# Mutating a nanobody against a Deinococcus DUF402 protein

A cysteine, set in a strand among charged and polar neighbors, is the most distinctive residue of this site. It belongs to our target, a DUF402 domain-containing protein from Deinococcus, of which the sequence may cover only one domain. The binder is a nanobody of 115 residues.

Target: MHPIKVSLHDTWLNLHTEPKGVRPVDRYQRTGFGLYVARPFQNHPRIRYWEAHLIPELGLQVNVFHYHPDCKASHDYYLDVMRIEQKGHQWCTEDYYLDLLVYQGSHARILDTDEYLHAVQDGTLSAENAEFALMTAHKTLNNLGAFGYDMDAWLASEGIELFWKPEAVTSR

Starting nanobody: QVQLVESGGALVQPGGSLRLSCAASGFIYPILQMRWYRQAPGKEREWVAGMIVFTGSKSYEDSVKGRFTISRDDARNTVYLQMNSLKPEDTAVYYCNVYSGRDYWGQGTQVTVSS

Predicted complex (target, then binder):
Amino acid sequence: MHPIKVSLHDTWLNLHTEPKGVRPVDRYQRTGFGLYVARPFQNHPRIRYWEAHLIPELGLQVNVFHYHPDCKASHDYYLDVMRIEQKGHQWCTEDYYLDLLVYQGSHARILDTDEYLHAVQDGTLSAENAEFALMTAHKTLNNLGAFGYDMDAWLASEGIELFWKPEAVTSR
Amino acid sequence: QVQLVESGGALVQPGGSLRLSCAASGFIYPILQMRWYRQAPGKEREWVAGMIVFTGSKSYEDSVKGRFTISRDDARNTVYLQMNSLKPEDTAVYYCNVYSGRDYWGQGTQVTVSS
């Protein structure tokens, strides 16, 4: 049984409370489309730094991971399908199991369909949230395909321009 | 110091009702989720119901939907499980689980549904 993963971002305290602990955040920035977050990963064997954009309107968290020198990811973006709600300086995320790997300009893959189906079957995901997650994942994949898997071009067509730290970009 | 104090477990006839409580105290970080689990003899612990504190969103395992209701008293930091139309298969030790940066577990309260 895997309950829905929930996290809380406190932009005044610069704290991210996530399933494995409470993490100090280097930078939060409000955007016209959501919230940017950047922080190191502590003691992770492959990942040294994490940046993300929380985009409530799309039901997505767009992640960029920066790896240790001996490690490399095969993907450019990692997308979590989730509901994102803001109340003042706090942002809450509900992760609905489905993720996408994006290989910029090439292809994308939906991940964890089996975990999603188990959550639907045992009632962990409500019918409403299961519908939202599936529709969001498919809409995202279809839009990526329509733009030749150029995620920056797709998001620009939605009026969204993501930014990343130069150090984070140079580690890709 | 984190404390979870569960109460309300009892012996009840089929078709009866019980209300379980879990009082949470001593948390330093925000409580993100409050949940109920149960474990019947010889079975694995299974999730029953959950609430996301920030949104108030509630979810239930299919076999208890429409019979069980999770709720919270914000002022007392207490989560409840109202169990109606109880069946013998609901017999189990019920555990409170609170997520606040990590998982915290109560000691459990026994619910027995038997004629």

Residues are numbered sequentially along each chain, with no antibody numbering scheme. All structures and effects here are computed rather than measured, and real binding may differ.

At the start, the target's cysteine, Cys92, lies against Phe54 of the binder's CDR2 loop. CDR1 covers the target's first strand around Val6 and Leu8, CDR3 meets the turn from Glu18 to Gly21, and framework Trp47 rests on the target's Gly123 and Thr124. Each mutant is made from, and compared with, the best design so far, called the template. Mutated positions are always the binder's, and the residues they contact are the target's.

## Phe54Tyr + Tyr99His

Phe54Tyr + Tyr99His makes predicted binding much weaker. In the template, Phe54 lies against Leu8, Glu85, Lys87, Gln90 and Cys92, while Tyr99 in CDR3 hydrogen-bonds to the backbone of Glu18 and Pro19. The mutant has no reliable pose, so its contacts cannot be read. Either the added hydroxyl at 54 or the smaller ring at 99 could be responsible.

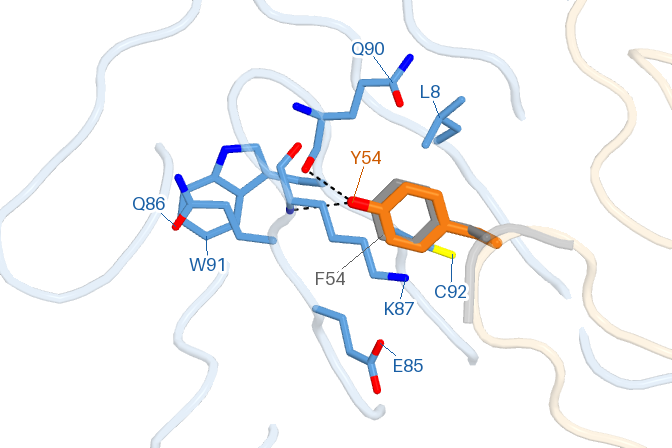
Phe54Tyr near the target's Leu8, Lys87 and Cys92, with the old side chain in gray, the new one in orange and target residues in blue. The close-ups each come from a single predicted structure, whose polar contacts are dashed; the text goes by what most predictions agree on, which may be fewer bonds.

## Phe54Arg + Gly101Lys

The calculation strongly disfavors Phe54Arg + Gly101Lys and cannot place it with confidence. Arginine brings a positive charge to a position beside Lys87. Lysine adds a long side chain where CDR3's Gly101 bonds backbone to backbone with Gly21. Both are plausible liabilities.

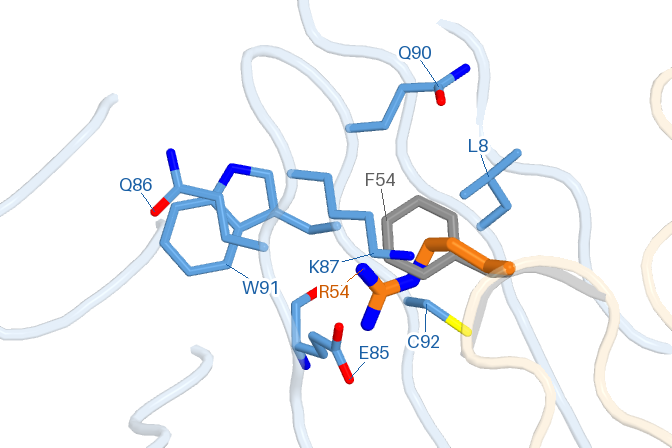
Phe54Arg with the target's Leu8, Glu85, Lys87 and Cys92.

## Ile28Pro + Tyr29Ile

Predicted binding is stronger with Ile28Pro + Tyr29Ile, which becomes the template. Position 28 in CDR1 has no lasting target contact before or after, whereas 29 moves from Val22 to Lys20 and Gly21. Leu32 gains Glu18 and Gly101 gains a backbone bond to Pro19, but Pro30 and Leu32 leave Leu8, and Gln33 leaves Val6. Proline may stiffen the loop, or isoleucine may suit the turn; the pair does not separate these ideas.

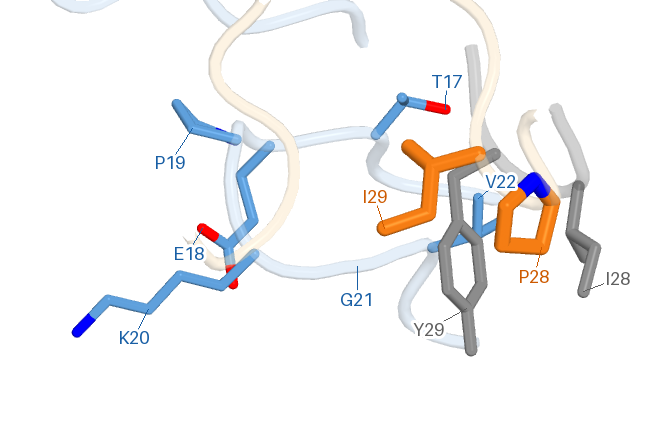
Ile28Pro and Tyr29Ile beside the target's stretch from Thr17 to Val22.

## Leu32Ile + Gly101Ala

Leu32Ile + Gly101Ala is heavily disfavored by the calculation, and no dependable pose emerges. Leu32 in CDR1 sits against Val6, Thr17 and Glu18, and isoleucine moves its branch nearer the backbone. Alanine adds a methyl where Gly101 bonds to the Pro19 backbone. Such modest changes suggest a close fit at one position or both.

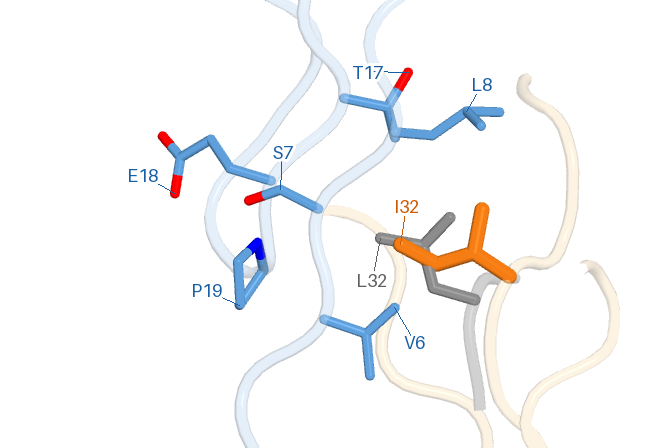
Leu32Ile with the target's Val6, Leu8, Thr17 and Glu18.

## Ile52Ser + Ser57Tyr

With Ile52Ser + Ser57Tyr, predicted binding falls sharply and the pose becomes uncertain. Both positions lie in CDR2. Serine removes most of the hydrocarbon that Ile52 lays against Val6 and Glu94, while tyrosine puts a large ring where Ser57 only grazes Glu94. Lost packing or crowding could explain the result.

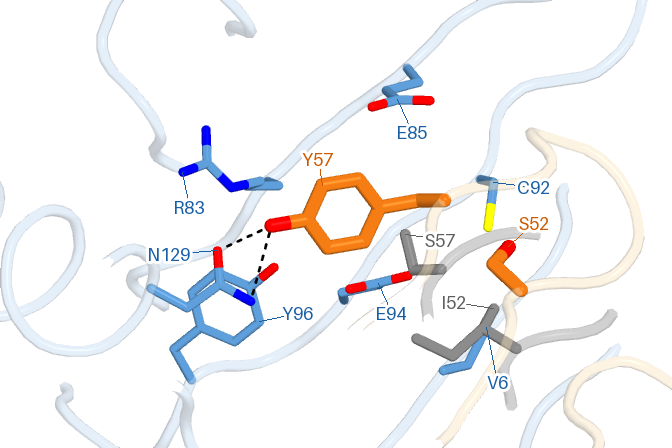
Ile52Ser and Ser57Tyr near the target's Val6, Glu85 and Glu94.

## Ile29Met + Ser57Phe

Much weaker binding is predicted for Ile29Met + Ser57Phe, which lacks a trustworthy pose. Methionine is more flexible than the isoleucine resting on Lys20 and Gly21. Phenylalanine offers nothing to the carboxylate of nearby Glu94. A ring at 57 has now appeared in both this mutant and the previous one, though never alone.

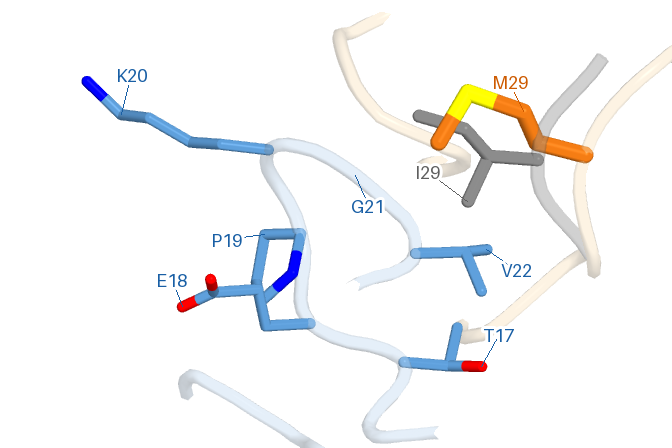
Ile29Met beside the target's Lys20, Gly21 and Val22.

## Arg35Leu + Phe54Asp

Arg35Leu + Phe54Asp is strongly disfavored, and the calculation settles on no clear complex. Leucine shortens and neutralizes the CDR1 side chain lying against Pro3. Aspartate replaces the ring that covers Leu8 and Cys92 with a small charged group. This pair cannot tell us how the cost divides.

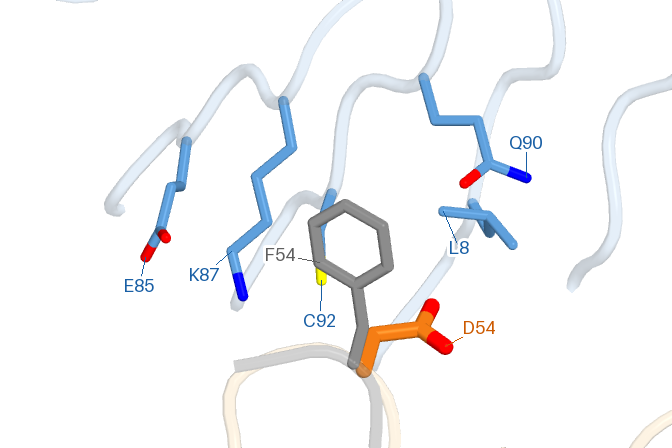
Phe54Asp among the target's Leu8, Glu85, Lys87, Gln90 and Cys92.

## Ile29Phe

Ile29Phe gives weaker predicted binding. The ring leaves Lys20 and Gly21 for Val22, as the starting tyrosine did. Pro30 and Leu32 return to Leu8 and Gln33 to Val6, while Leu32 loses Glu18 and Gly101 loses its bond to Pro19. Position 29 thus seems to influence how neighboring residues, and even CDR3, sit on the target.

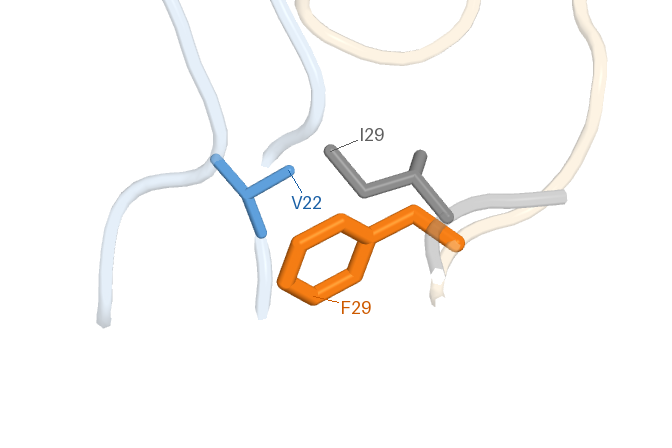
Ile29Phe next to the target's Val22.

## Phe54Asp

On its own, Phe54Asp makes predicted binding far weaker, with no credible pose. The earlier pair therefore did not need Arg35Leu to fare poorly. Phe54 covers Leu8, Lys87, Gln90 and Cys92, and its backbone bonds to Lys87. A carboxylate might seem a good partner for that lysine, but the patch apparently needs a nonpolar surface, and nearby Glu85 may repel an acid.

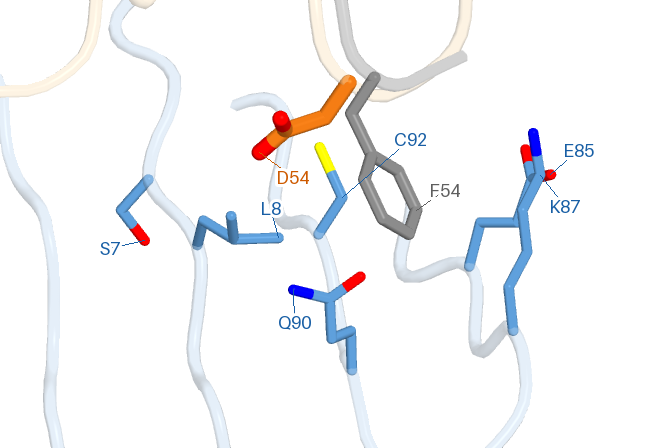
Phe54Asp with the target's Ser7, Leu8, Glu85, Lys87 and Cys92.

## Pro30Gly + Gln33Glu

The calculation ranks Pro30Gly + Gln33Glu far below the template and leaves its placement unresolved. Glycine removes the ring touching Thr17 and loosens CDR1. Gln33 hydrogen-bonds to the Ile4 backbone, and glutamate, though similar in shape, lacks its amide donor. If that bond is to a carbonyl, glutamate cannot keep it.

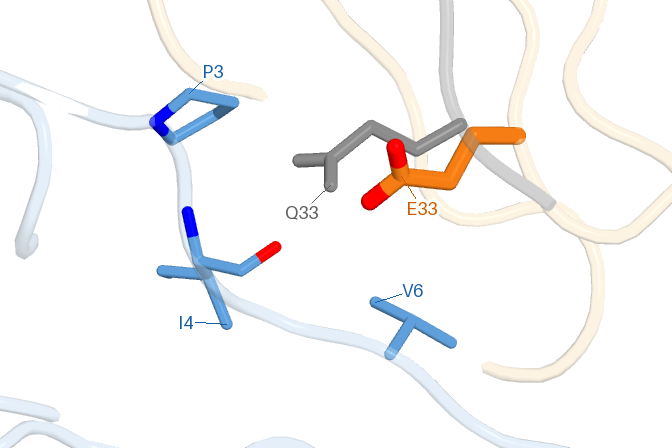
Gln33Glu near the target's Pro3, Ile4 and Val6.

## Ile52Lys + Ser100Ile

Predicted binding drops steeply for Ile52Lys + Ser100Ile, and no firm pose is found. Lysine could in principle pair with Glu94, but Ile52 also covers Val6, where a charge would probably be unwelcome. In CDR3, isoleucine adds bulk where Ser100 just brushes Pro19.

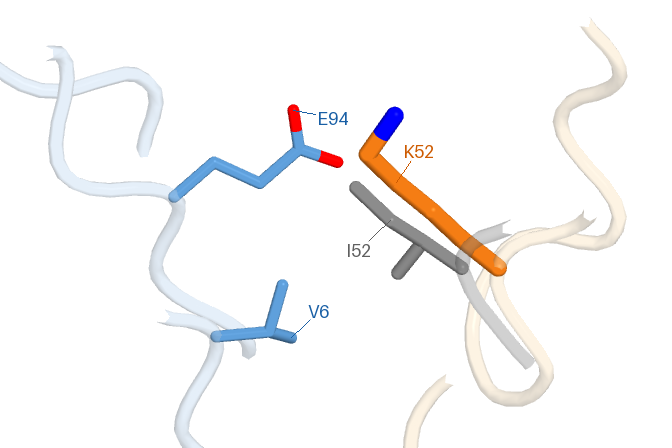
Ile52Lys with the target's Val6 and Glu94.

## Leu32Trp + Thr55Asn

Leu32Trp + Thr55Asn is also strongly disfavored by the calculation, without a reliable pose. Tryptophan may be too large for the space that leucine fills against Val6, Thr17 and Glu18. Thr55 in CDR2 both touches Cys92 and hydrogen-bonds to Glu94. Asparagine can donate a bond, but with a different reach and no methyl group.

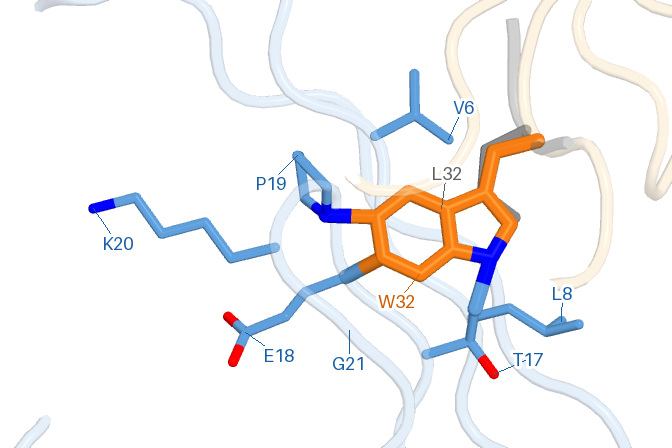
Leu32Trp among the target's Val6, Leu8, Thr17, Glu18 and Pro19.

## Leu32Tyr + Ile52Val

For Leu32Tyr + Ile52Val, predicted binding is much weaker and the complex is poorly defined. Both original side chains touch Val6, and this mutant enlarges one while trimming the other. Disturbed packing around that valine is a reasonable guess, though neither mutation is tested alone.

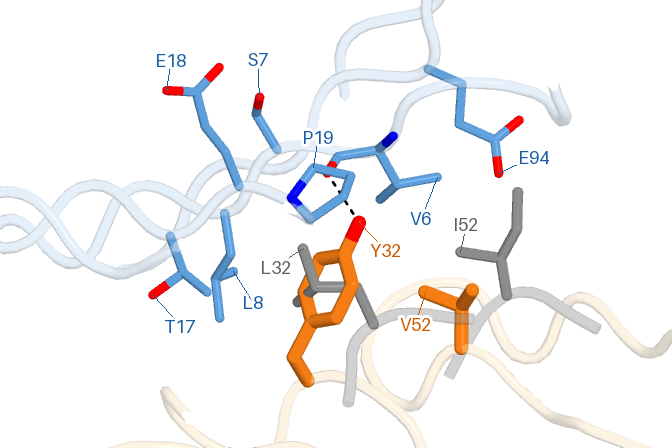
Leu32Tyr and Ile52Val near the target's Val6, Leu8, Thr17 and Glu94.

## Ile29Ser

Ile29Ser weakens predicted binding greatly. Serine gives up Lys20 and Gly21 and scarcely reaches Val22. The contacts gained and lost elsewhere match those of Ile29Phe, yet the penalty is larger. This suggests that position 29 needs enough nonpolar bulk to lean on the target.

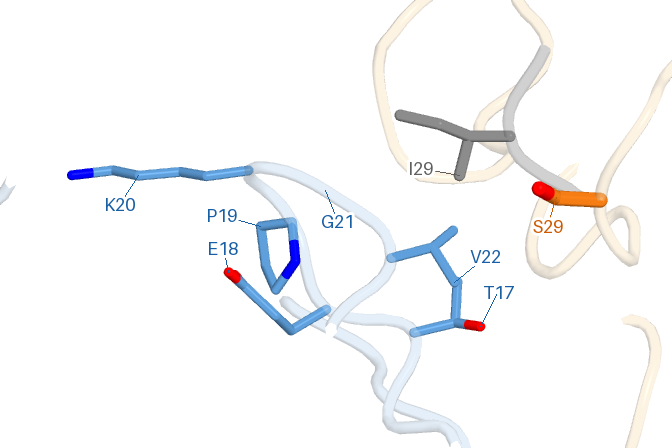
Ile29Ser beside the target's stretch from Thr17 to Val22.

## Tyr99Asn

Tyr99Asn makes predicted binding much stronger and becomes the template. In the previous template, Tyr99 only rests on Pro19; asparagine keeps that contact and adds a hydrogen bond to the Pro19 backbone. Pro30 regains Leu8, Gln33 regains Val6 and Leu32 reaches Pro19, while Ile29 loses Gly21 and Gly101 loses its Pro19 bond. A short amide seems well matched to the turn's exposed backbone, and may let CDR1 settle more fully.

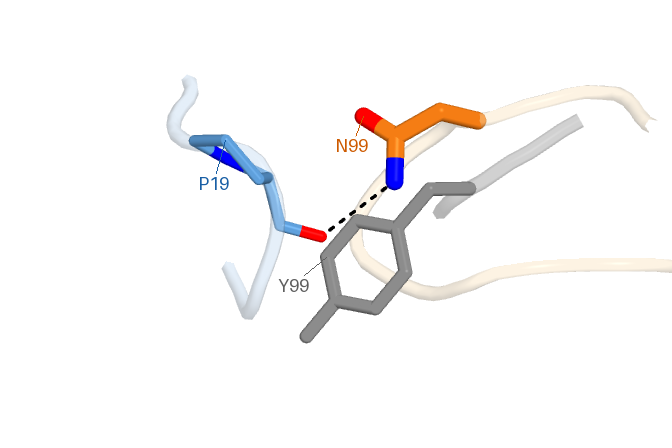
Tyr99Asn next to the target's Pro19.

## Pro30Leu + Ser59Tyr

The calculation strongly disfavors Pro30Leu + Ser59Tyr. Leucine touches Leu8 just as proline does. In CDR2, Ser59 skims Gly123 and Thr124, and tyrosine makes only glancing contact with Pro3, Ile4 and Thr124. The binder's Asp62 gains a backbone bond to Asp122, while Ile29 loses its contact with Val22. These changes hardly explain so large a penalty, although losing proline's rigidity may contribute.

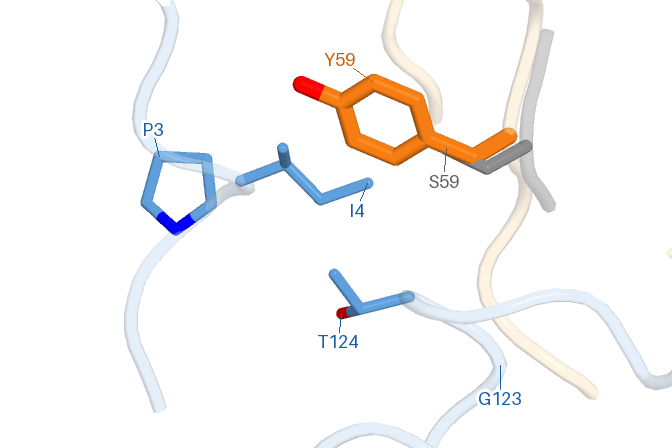
Ser59Tyr near the target's Pro3, Ile4, Gly123 and Thr124.

## Ile29Tyr + Ser57Arg

Ile29Tyr + Ser57Arg is favored by the calculation and becomes the template. Tyrosine, the starting residue at 29, rests on Val22 as isoleucine does in the previous template. Ser57 only brushes Glu94 and Asn129, whereas arginine lies along Glu94 and forms salt bridges with Glu85 and Glu94, despite the like charge of nearby Arg83. Leu32 also regains Leu8, and Gly101 bonds to the Glu18 backbone. The salt bridges are an attractive explanation, but neither mutation is isolated.

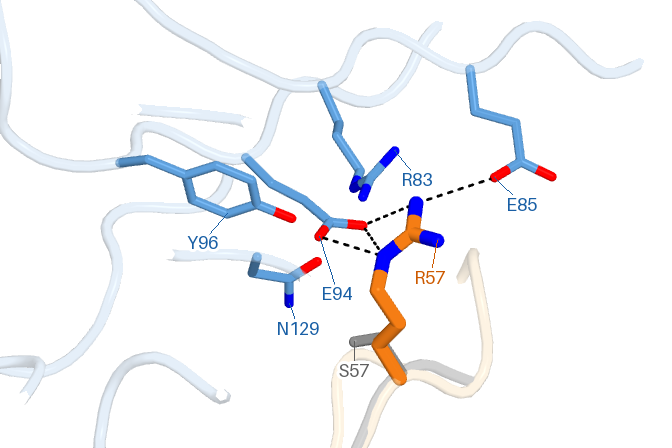
Ser57Arg among the target's Arg83, Glu85, Glu94, Tyr96 and Asn129.

## What this target wants from a binder

The last template is the best design overall. It carries Ile28Pro + Ser57Arg + Tyr99Asn, has a confidently modelled interface, and is predicted to bind much more strongly than the start.

Final nanobody: QVQLVESGGALVQPGGSLRLSCAASGFPYPILQMRWYRQAPGKEREWVAGMIVFTGRKSYEDSVKGRFTISRDDARNTVYLQMNSLKPEDTAVYYCNVNSGRDYWGQGTQVTVSS

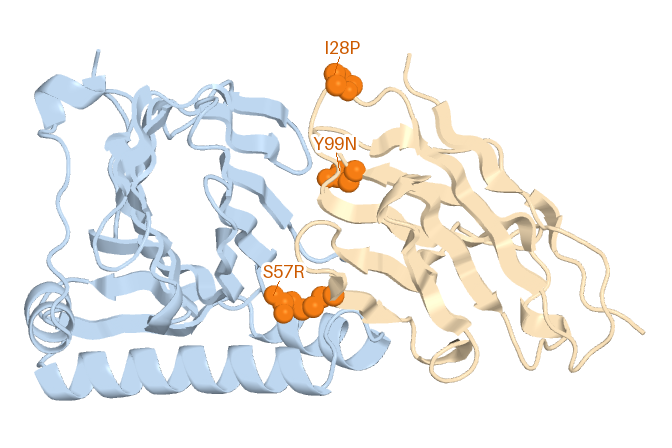
The final complex, with the target in pale blue, the binder in pale orange and side chains that differ from the start as orange spheres.

The clearest lessons come from single mutations. The predictions favor a nonpolar ring at binder position 54, over the target's Leu8 and Cys92, and a short amide at 99, bonded to the Pro19 backbone. Position 29 needs hydrophobic bulk: isoleucine outranks phenylalanine and especially serine in one template, while tyrosine serves in the final design.

Paired mutations give softer guidance. The favored designs keep Leu32 and Ile52 against the target's Val6, Pro30 near Leu8, Gln33 bonded to the Ile4 backbone, Thr55 bonded to Glu94, and Gly101 close to the turn. The best also places Arg57 at the target's Glu85 and Glu94 and retains Pro28, whose own contribution is unknown.

The predictions argue most directly against an acid at 54 and a small polar residue at 29. More tentatively, they discourage rings at 32 or 57, polar or charged residues at 52, any side chain at 101, and the loss of proline at 30.